# Fitting an antibody to a Myb-like domain

The starting design is an antibody Fv with no reliably predicted position on its target, a Myb-like domain-containing protein from Pentapetalae.

Target sequence: MTKVWFSTYPAIPQLRRKKLPWTREEEEKLKEGFQMYSSLNEKSIPWKNILDYGESVFQKGRTPMDLKDKWRNICKGSLKL

Starting design: VH: QVQLVQSGAEVKKPGSSVKVSCKASGGTSNNYIISWVRQAPGQGLEWMGWILVGNGRTNYAQKFQGRVIITADESSNTAYMELNSLKSEDTAVYYCAKLSLIEDEYDPDAGVIVFGIWGQGTMVTVSS VL: DIVLTQTPLSLPVSLGDQASISCRSSQSLTDSGGLTYLHWYLQKPGQSPKLLIYKGSDRYSGVPDRFSGSGSGTDFTLKISRVEAEDLGVYFCSQGRNILTFTFGAGTKLELK

Co-folded model of the target and the binder:
């Protein structure tokens, strides 16, 4: 088993599997919220406030940690080039 | 420490416009939010709107929508508030303020937004 | 719009008195995580407003401990244990519960009898 298989394997308990794939609309709202809130603080990003900012767009069950993890993945994708 | 310095007092006639400037200095960020708040003589504070200096995005309080225009010149770190169709009830001190996030000590992913740094205020008098 | 109602609008005191100022909100200012979006500002005579208390109860840097804030939800109180001359001025509560929109209370003028 490769580590890629383990990282994508849905062995997580059923409660964890309620997290749906990110839609384009969610990703755009996350980027928008990041831009606005990063202008307010140079040290840290208030992911809970960003979650509240996009409440009408983010799927139910998203957490601040989910936003932070998604942003990290977006940033990794941008840096690979 | 960021400091906000506003333009001088103005006397205007009804029906005219006023444009107040707010210059930020001492900061290290090119991307910040300037808000405008006014105070009529002997009255409370009214939030008018803000601008994200850096991309020009604005948000206006409903009361001022259509009469206020908030702009910024990023190269000079100066925000402007223009109020059109002035009336006597627009006589007030106009403040600019920089919005700041204060992080919650118990939840590192959360915080509150406050009016952290204020300009000295600009008196605008509207009289016939 | 979230309406903040301050009482009293004028509070005459003698130096050394305890003072208490109320702010009531038309909607809850405390979220499900317990974060409170109610803040207090002091505007001394001839000066710009300055932040005094944030998150309902947290003193801003340099604010003396004779100032205390309390409350949650819709009802908030600012107390001054022993009023000093430098405490005179107008106290405003403010809220930022919704994203980057703000309202203020009408203010409470703390003044000498």
């Amino acid at each position: 088993m490769t580590k890629v298989w383990f990282s994508t394997y849905p062995a997580i308990p059923q409660l964890r599997r309620k997290k749906l794939p990110w839609t384009r609309e969610e990703e755009e709202k996350l980027k928008e919220g990041f831009q606005m809130y990063s202008s307010l603080n140079e040290k840290s990003i208030p992911w809970k406030n960003i979650l509240d900012y996009g409440e009408s767009v983010f799927q139910k069950g998203r957490t601040p940690m989910d936003l932070k993890d998604k942003w990290r993945n977006i940033c990794k994708g941008s840096l690979k080039l | 420490q960021v400091q906000l310095v506003q333009s001088g007092a103005e006397v205007k006639k009804p029906g005219s416009s006023v444009k107040v400037s707010c210059k930020a200095s001492g900061g290290t960020s090119n991307n910040y939010i300037i808000s405008w708040v006014r105070q009529a003589p002997g009255q409370g504070l009214e939030w008018m709107g803000w601008i994200l200096v850096g991309n020009g995005r604005t948000n206006y309080a409903q009361k001022f929508q259509g009469r206020v225009i908030i702009t910024a010149d990023e190269s000079s770190n100066t925000a402007y508030m223009e109020l059109n169709s002035l009336k006597s009830e627009d006589t007030a001190v106009y403040y600019c303020a920089k919005l700041s996030l204060i992080e919650d000590e118990y939840d590192p992913d959360a915080g509150v937004i406050v009016f952290g740094i204020w300009g000295q205020g600009t008196m605008v008098t509207v009289s016939s | 719009d979230i309406v903040l109602t301050q009482t009293p609008l004028s509070l005459p005191v003698s130096l050394g008195d305890q003072a208490s100022i109320s702010c009531r909100s038309s909607q809850s200012l405390t979220d499900s995580g317990g974060l409170t979006y109610l803040h207090w500002y002091l505007q001394k005579p001839g000066q710009s407003p300055k932040l005094l208390i944030y998150k309902g109860s947290d003193r801003y840097s340099g604010v003396p401990d004779r100032f205390s804030g309390s409350g949650s939800g819709t009802d908030f109180t600012l107390k001054i244990s022993r009023v000093e001359a430098e405490d005179l001025g107008v106290y405003f509560c403010s809220q930022g519960r919704n994203i980057l929109t703000f309202t203020f209370g009408a203010g409470t003028k703390l003044e000498l009898k």

All structures here are computed, so every effect on binding is a prediction rather than a measurement. Numbering is sequential along each chain, and each trial modifies the incumbent, the best design so far.

## Heavy-chain Leu101Asn

Would Leu101Asn help or hurt the interaction?

Result: Neither, really; predicted binding is about the same, and the incumbent stays. With either leucine or a polar amide at this CDR-H3 position, the antibody finds no dependable placement.

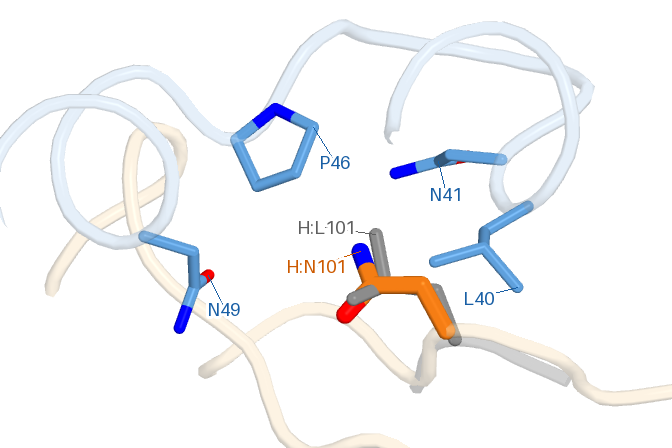
Heavy-chain Leu101Asn, with the old side chain gray, the new one orange, and target Leu40, Asn41, Pro46 and Asn49 blue. Dashes in these pictures mark polar contacts in a single prediction; the text counts only contacts that most of the models share.

## Heavy-chain Leu52Lys

Is the Leu52Lys variant worse at binding than the incumbent?

Result: No, it is predicted to be far better and becomes the incumbent. The antibody now has a defined placement. The CDR-H2 lysine rests against target Met36 and hydrogen-bonds to target Ser39 and the Gln35 backbone. Its amine probably supplies an anchor that leucine cannot.

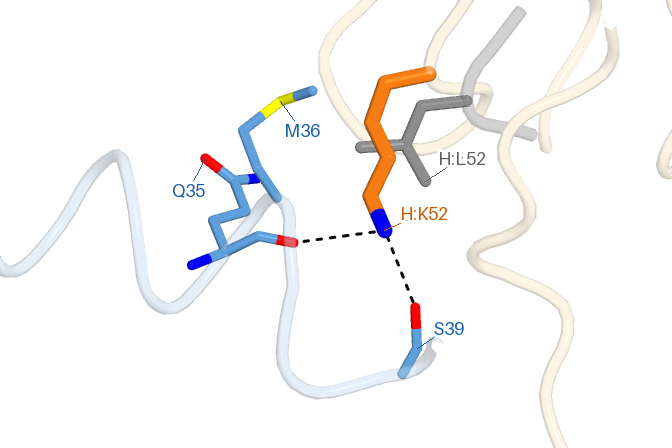
Heavy-chain Leu52Lys beside target Gln35, Met36 and Ser39.

## Heavy-chain Ser29Arg + Arg57Gln

Were the binder to carry these replacements, how would it fare?

Result: Likely far worse than the incumbent, which stays. Heavy-chain Arg57 had touched target Met36 and formed a salt bridge with target Glu32, while heavy-chain Ser29 only grazed target Ser39. Losing the bridge may explain why the placement becomes uncertain, though neither replacement is tested alone.

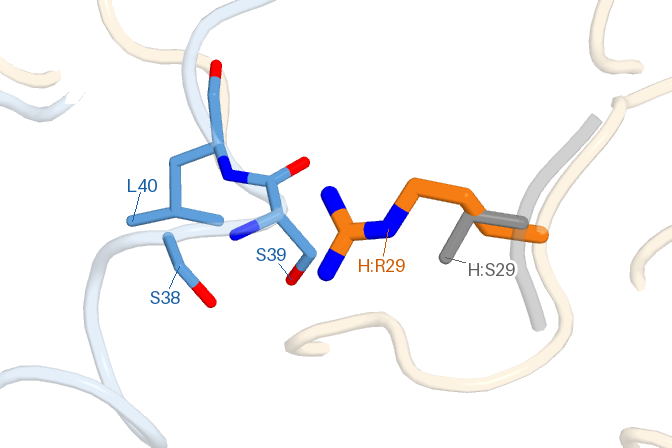
Heavy-chain Ser29Arg, overlaid on the earlier design's pose, near target Ser38, Ser39 and Leu40.

## Heavy-chain Pro108Ser

Would you keep Pro108Ser or drop it?

Result: Either way; predicted binding hardly shifts, and proline stays. Both versions of this CDR-H3 residue hydrogen-bond to target Ser44 through their backbone, which may be why the side chain matters little.

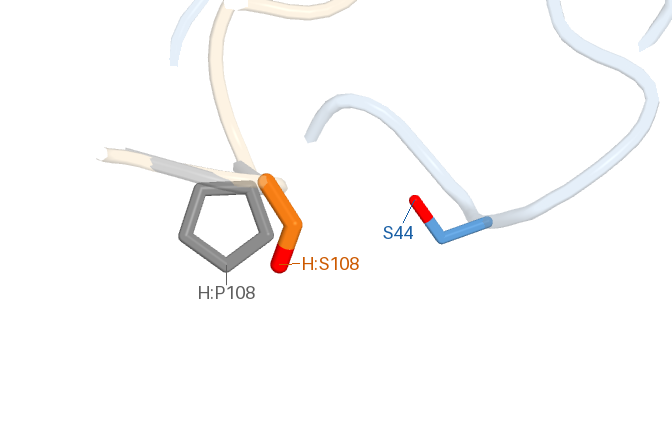
Heavy-chain Pro108Ser beside target Ser44.

## Heavy-chain Leu101Phe

How does Leu101Phe compare with the incumbent?

Result: It fares far worse in prediction and is dropped. Leucine had nestled against target Leu40, Asn41 and Pro46, sharing a backbone hydrogen bond with Leu40. With phenylalanine, no reliable placement remains. The larger ring may be hard to accommodate in this particular design.

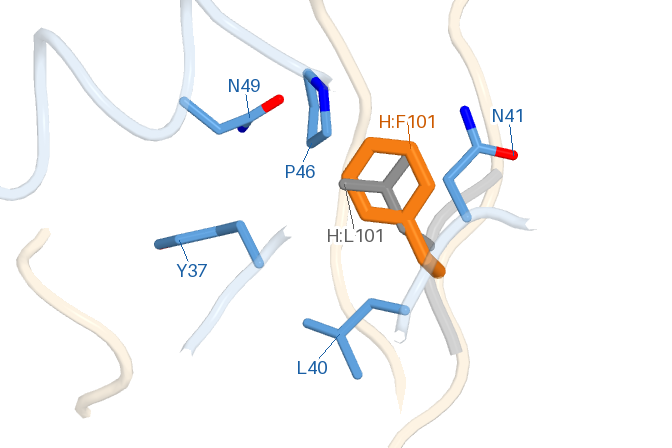
Heavy-chain Leu101Phe among target Tyr37, Leu40, Asn41, Pro46 and Asn49.

## Heavy-chain Ser29Arg + Gly54Ser

Would this pair help or hurt?

Result: Hurt, by prediction, so the incumbent stays. Heavy-chain Arg29 reaches target Glu42, but heavy-chain position 54 loses its faint touch on target Gln35, and neighboring Asn55 loses both packing and a hydrogen bond there. Replacing the flexible glycine may disturb CDR-H2, although the arginine could also contribute.

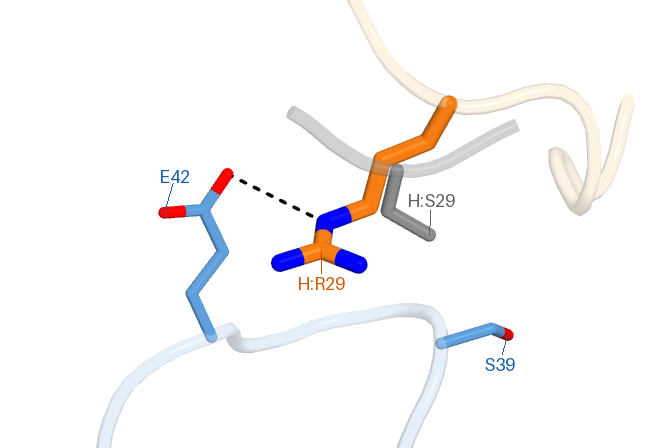
Heavy-chain Ser29Arg near target Ser39 and Glu42.

## Light-chain Leu100Arg

Does the Leu100Arg variant bind worse than the incumbent?

Result: No, it is predicted to bind better and takes over. The CDR-L3 leucine had leaned on target Tyr37; arginine instead lies against target Tyr53 and hydrogen-bonds to its backbone. Light-chain Arg97 gains a salt bridge with target Asp52, and heavy-chain Ile113 meets target Tyr37 and Leu40. These gains apparently outweigh some lost heavy-chain contacts and the nearby positive charge of target Lys29.

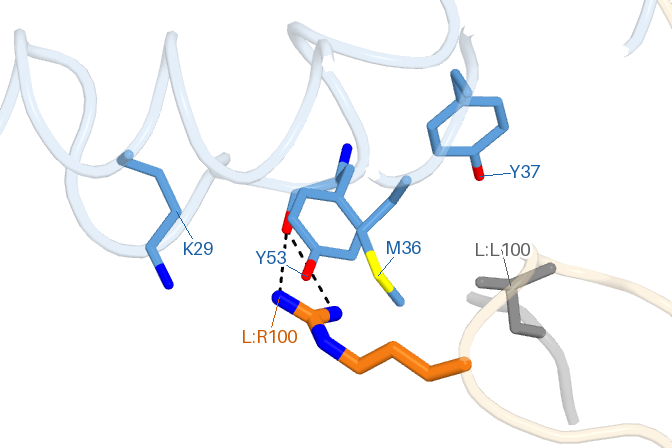
Light-chain Leu100Arg among target Lys29, Met36, Tyr37 and Tyr53.

## Heavy-chain Leu101Phe + Asp109Ser

Were the binder to carry both replacements, how would it fare?

Result: Likely better, and both are carried forward. Heavy-chain Phe101 keeps leucine's packing partners and adds target Asn49. Heavy-chain Ser109 retains the backbone hydrogen bonds to target Trp47 and Lys48 but gives up aspartate's packing against Trp47.

Phenylalanine alone was strongly disfavored earlier, so context matters. The smaller serine may let CDR-H3 accommodate the ring, but light-chain Arg100 has also arrived since then.

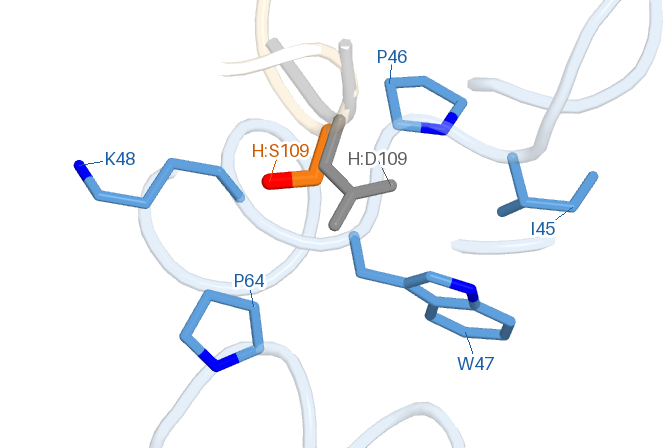
Heavy-chain Asp109Ser, with the old binder overlaid on the new pose, near target Pro46, Trp47 and Lys48.

## Heavy-chain Val53Ile + Arg57Ile + Ala110Trp

Would you keep this variant or drop it?

Result: Keep it; predicted binding improves. Heavy-chain position 53 makes no lasting contact either way. Ile57 preserves packing against target Gln35 without arginine's hydrogen bond, and heavy-chain Trp110, like alanine, touches target Lys48. Heavy-chain Asn31 loses its hydrogen bond to target Ser39, and light-chain Asp31 its salt bridge to target Lys48. Tryptophan's broad ring may cover that lysine better, but no single replacement can be credited.

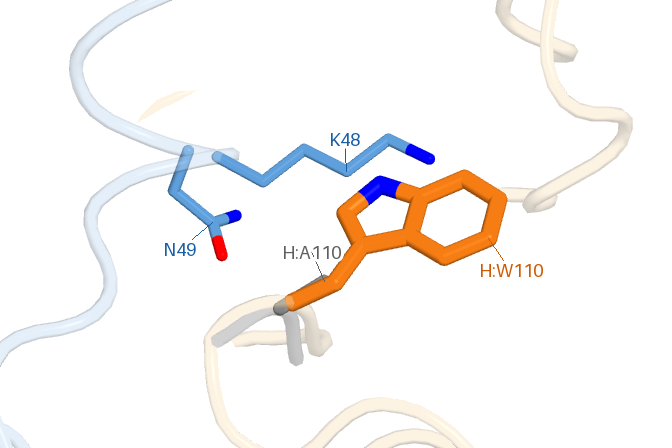
Heavy-chain Ala110Trp beside target Lys48 and Asn49.

## Heavy-chain Lys52Asn + heavy-chain Phe101Glu + light-chain Arg97Tyr

Briefly, how does this variant compare with the incumbent?

Result: It fares far worse in prediction and is discarded. The antibody no longer settles in a clear position. The replacements remove the lysine bonded to target Gln35, Met36 and Ser38, put a charge by nonpolar target Leu40 and Pro46, and take away the salt bridge to target Asp52. Any of these could be costly.

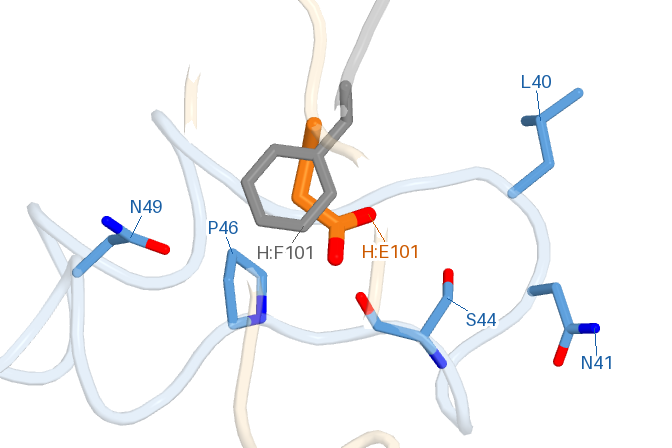
Heavy-chain Phe101Glu among target Leu40, Asn41, Pro46 and Asn49.

## Heavy-chain Ile33Trp + light-chain Tyr37Gln

Would these replacements help or hurt?

Result: Hurt, by prediction, and neither is kept. The CDR-H1 tryptophan adds target Met36 to isoleucine's contact with Leu40, while light-chain position 37 still only brushes target Asn49. Backbone hydrogen bonds appear elsewhere, but heavy-chain Lys52 loses its bond to target Met36, and light-chain Ile99 leaves target Leu40. The bulky ring may displace useful neighbors.

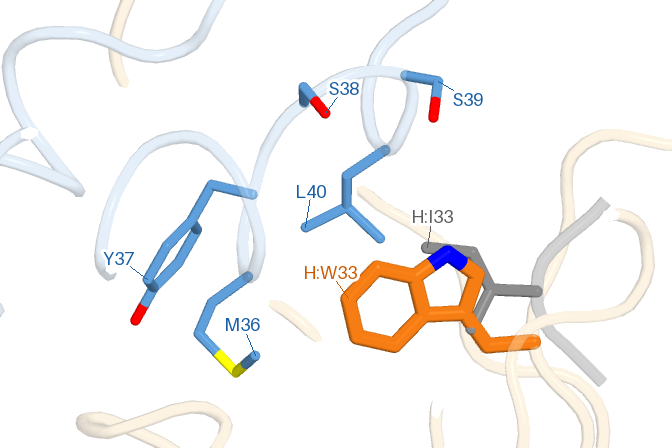
Heavy-chain Ile33Trp beside target Met36 through Leu40.

## Heavy-chain Lys52Leu + light-chain Arg100Leu

Is this variant worse at binding than the incumbent?

Result: Yes, it is predicted to be far worse and is dropped. Both leucines still touch the target, but their side chains cannot reproduce lysine's hydrogen bonds or arginine's links to target Glu32 and Tyr53. The salt bridge from light-chain Arg97 to target Asp52 also disappears. Packing alone seems insufficient here.

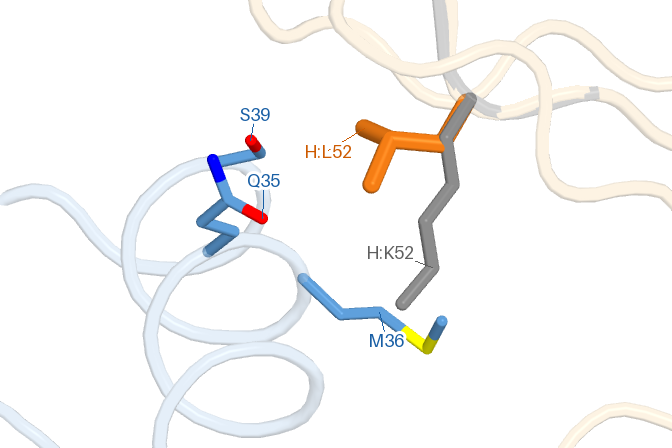
Heavy-chain Lys52Leu, with the old binder overlaid on the new pose, near target Gln35, Met36 and Ser39.

## Heavy-chain Tyr106Gly + light-chain Tyr37Phe

Were the binder to carry this pair, how would it fare?

Result: Likely better, and it becomes the incumbent. Neither new residue steadily contacts the target, and of the old tyrosines only the light-chain one grazed it, at Asn49. Heavy-chain Pro108 gains backbone hydrogen bonds to target Asn41 and Ser44, while a bond to target Trp47 and packing against Tyr53 are lost. Glycine might let CDR-H3 resettle, but the contacts offer no clear explanation.

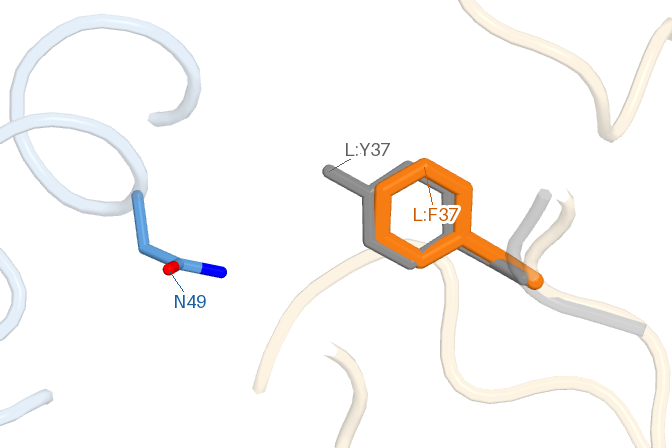
Light-chain Tyr37Phe near target Asn49.

## Heavy-chain Ile57Val + light-chain Arg100Leu

Would you keep this pair or drop it?

Result: Drop it; predicted binding suffers greatly. The shorter valine scarcely reaches target Gln35. Leucine sits against target Met36 and Tyr37 but forfeits the Glu32 salt bridge and Tyr53 hydrogen bond. Heavy-chain Lys52 also loses some bonds to the target backbone. Both variants that remove light-chain Arg100 fare badly, suggesting that it matters, though each carries another replacement.

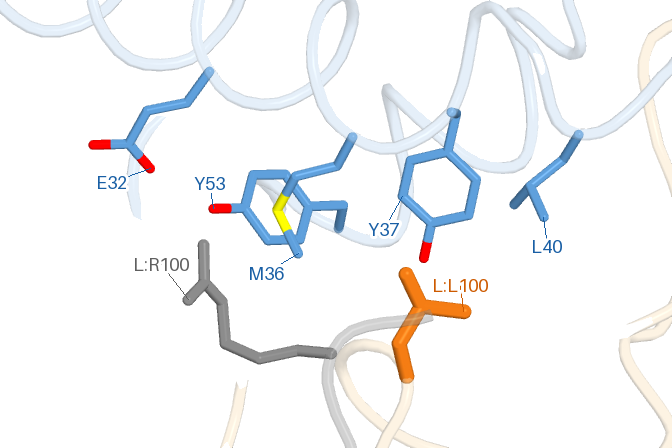
Light-chain Arg100Leu among target Glu32, Met36, Tyr37 and Tyr53.

## Heavy-chain Ser109Asn

How does Ser109Asn compare with the incumbent?

Result: It fares about equally in prediction, so serine stays. Both residues make backbone-to-backbone hydrogen bonds with target Lys48 and Asn49, which probably explains the tolerance.

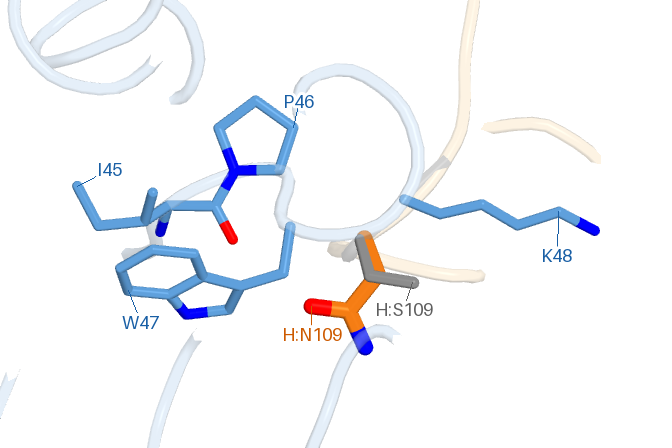
Heavy-chain Ser109Asn near target Ile45 through Lys48.

## The resulting design and what the target wants

The best design is predicted to bind far better than the start, with a confidently modeled interface. It carries heavy-chain Leu52Lys + Val53Ile + Arg57Ile + Leu101Phe + Tyr106Gly + Asp109Ser + Ala110Trp and light-chain Tyr37Phe + Leu100Arg.

Final sequence: VH: QVQLVQSGAEVKKPGSSVKVSCKASGGTSNNYIISWVRQAPGQGLEWMGWIKIGNGITNYAQKFQGRVIITADESSNTAYMELNSLKSEDTAVYYCAKLSFIEDEGDPSWGVIVFGIWGQGTMVTVSS VL: DIVLTQTPLSLPVSLGDQASISCRSSQSLTDSGGLTFLHWYLQKPGQSPKLLIYKGSDRYSGVPDRFSGSGSGTDFTLKISRVEAEDLGVYFCSQGRNIRTFTFGAGTKLELK

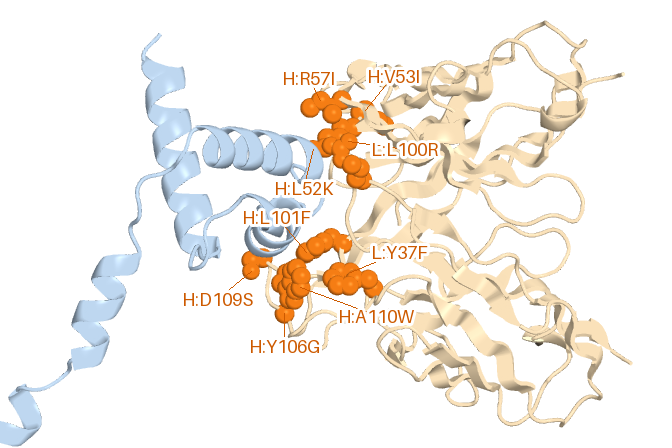
The whole final complex, with the target pale blue, the binder pale orange, and side chains that differ from the start as orange spheres.

The predictions favor long, positively charged hydrogen-bond donors at key positions. Heavy-chain Lys52 engages the target backbone at Gln35, Met36 and Ser38, and light-chain Arg100 reaches target Glu32 and Tyr53. Each improves predicted binding as a single replacement. Light-chain Arg97 adds a salt bridge to target Asp52.

They also favor nonpolar cover for target Met36 and Leu40, supplied by heavy-chain Ile33, Trp50 and Ile113 and light-chain Ile99. Heavy-chain Ile57 against target Gln35, Phe101 against target Leu40 and Pro46, and Trp110 against target Lys48 extend this packing, though they are favored only as parts of combinations. Heavy-chain positions 108 and 109 bond through their backbones and tolerate the small polar replacements tried.

The predictions argue against trading the charged anchors for leucine and, less certainly, against a charge at heavy-chain position 101 or extra bulk at heavy-chain positions 33 and 54. Phenylalanine at heavy-chain position 101 appears to suit this target only when the rest of the binder accommodates it.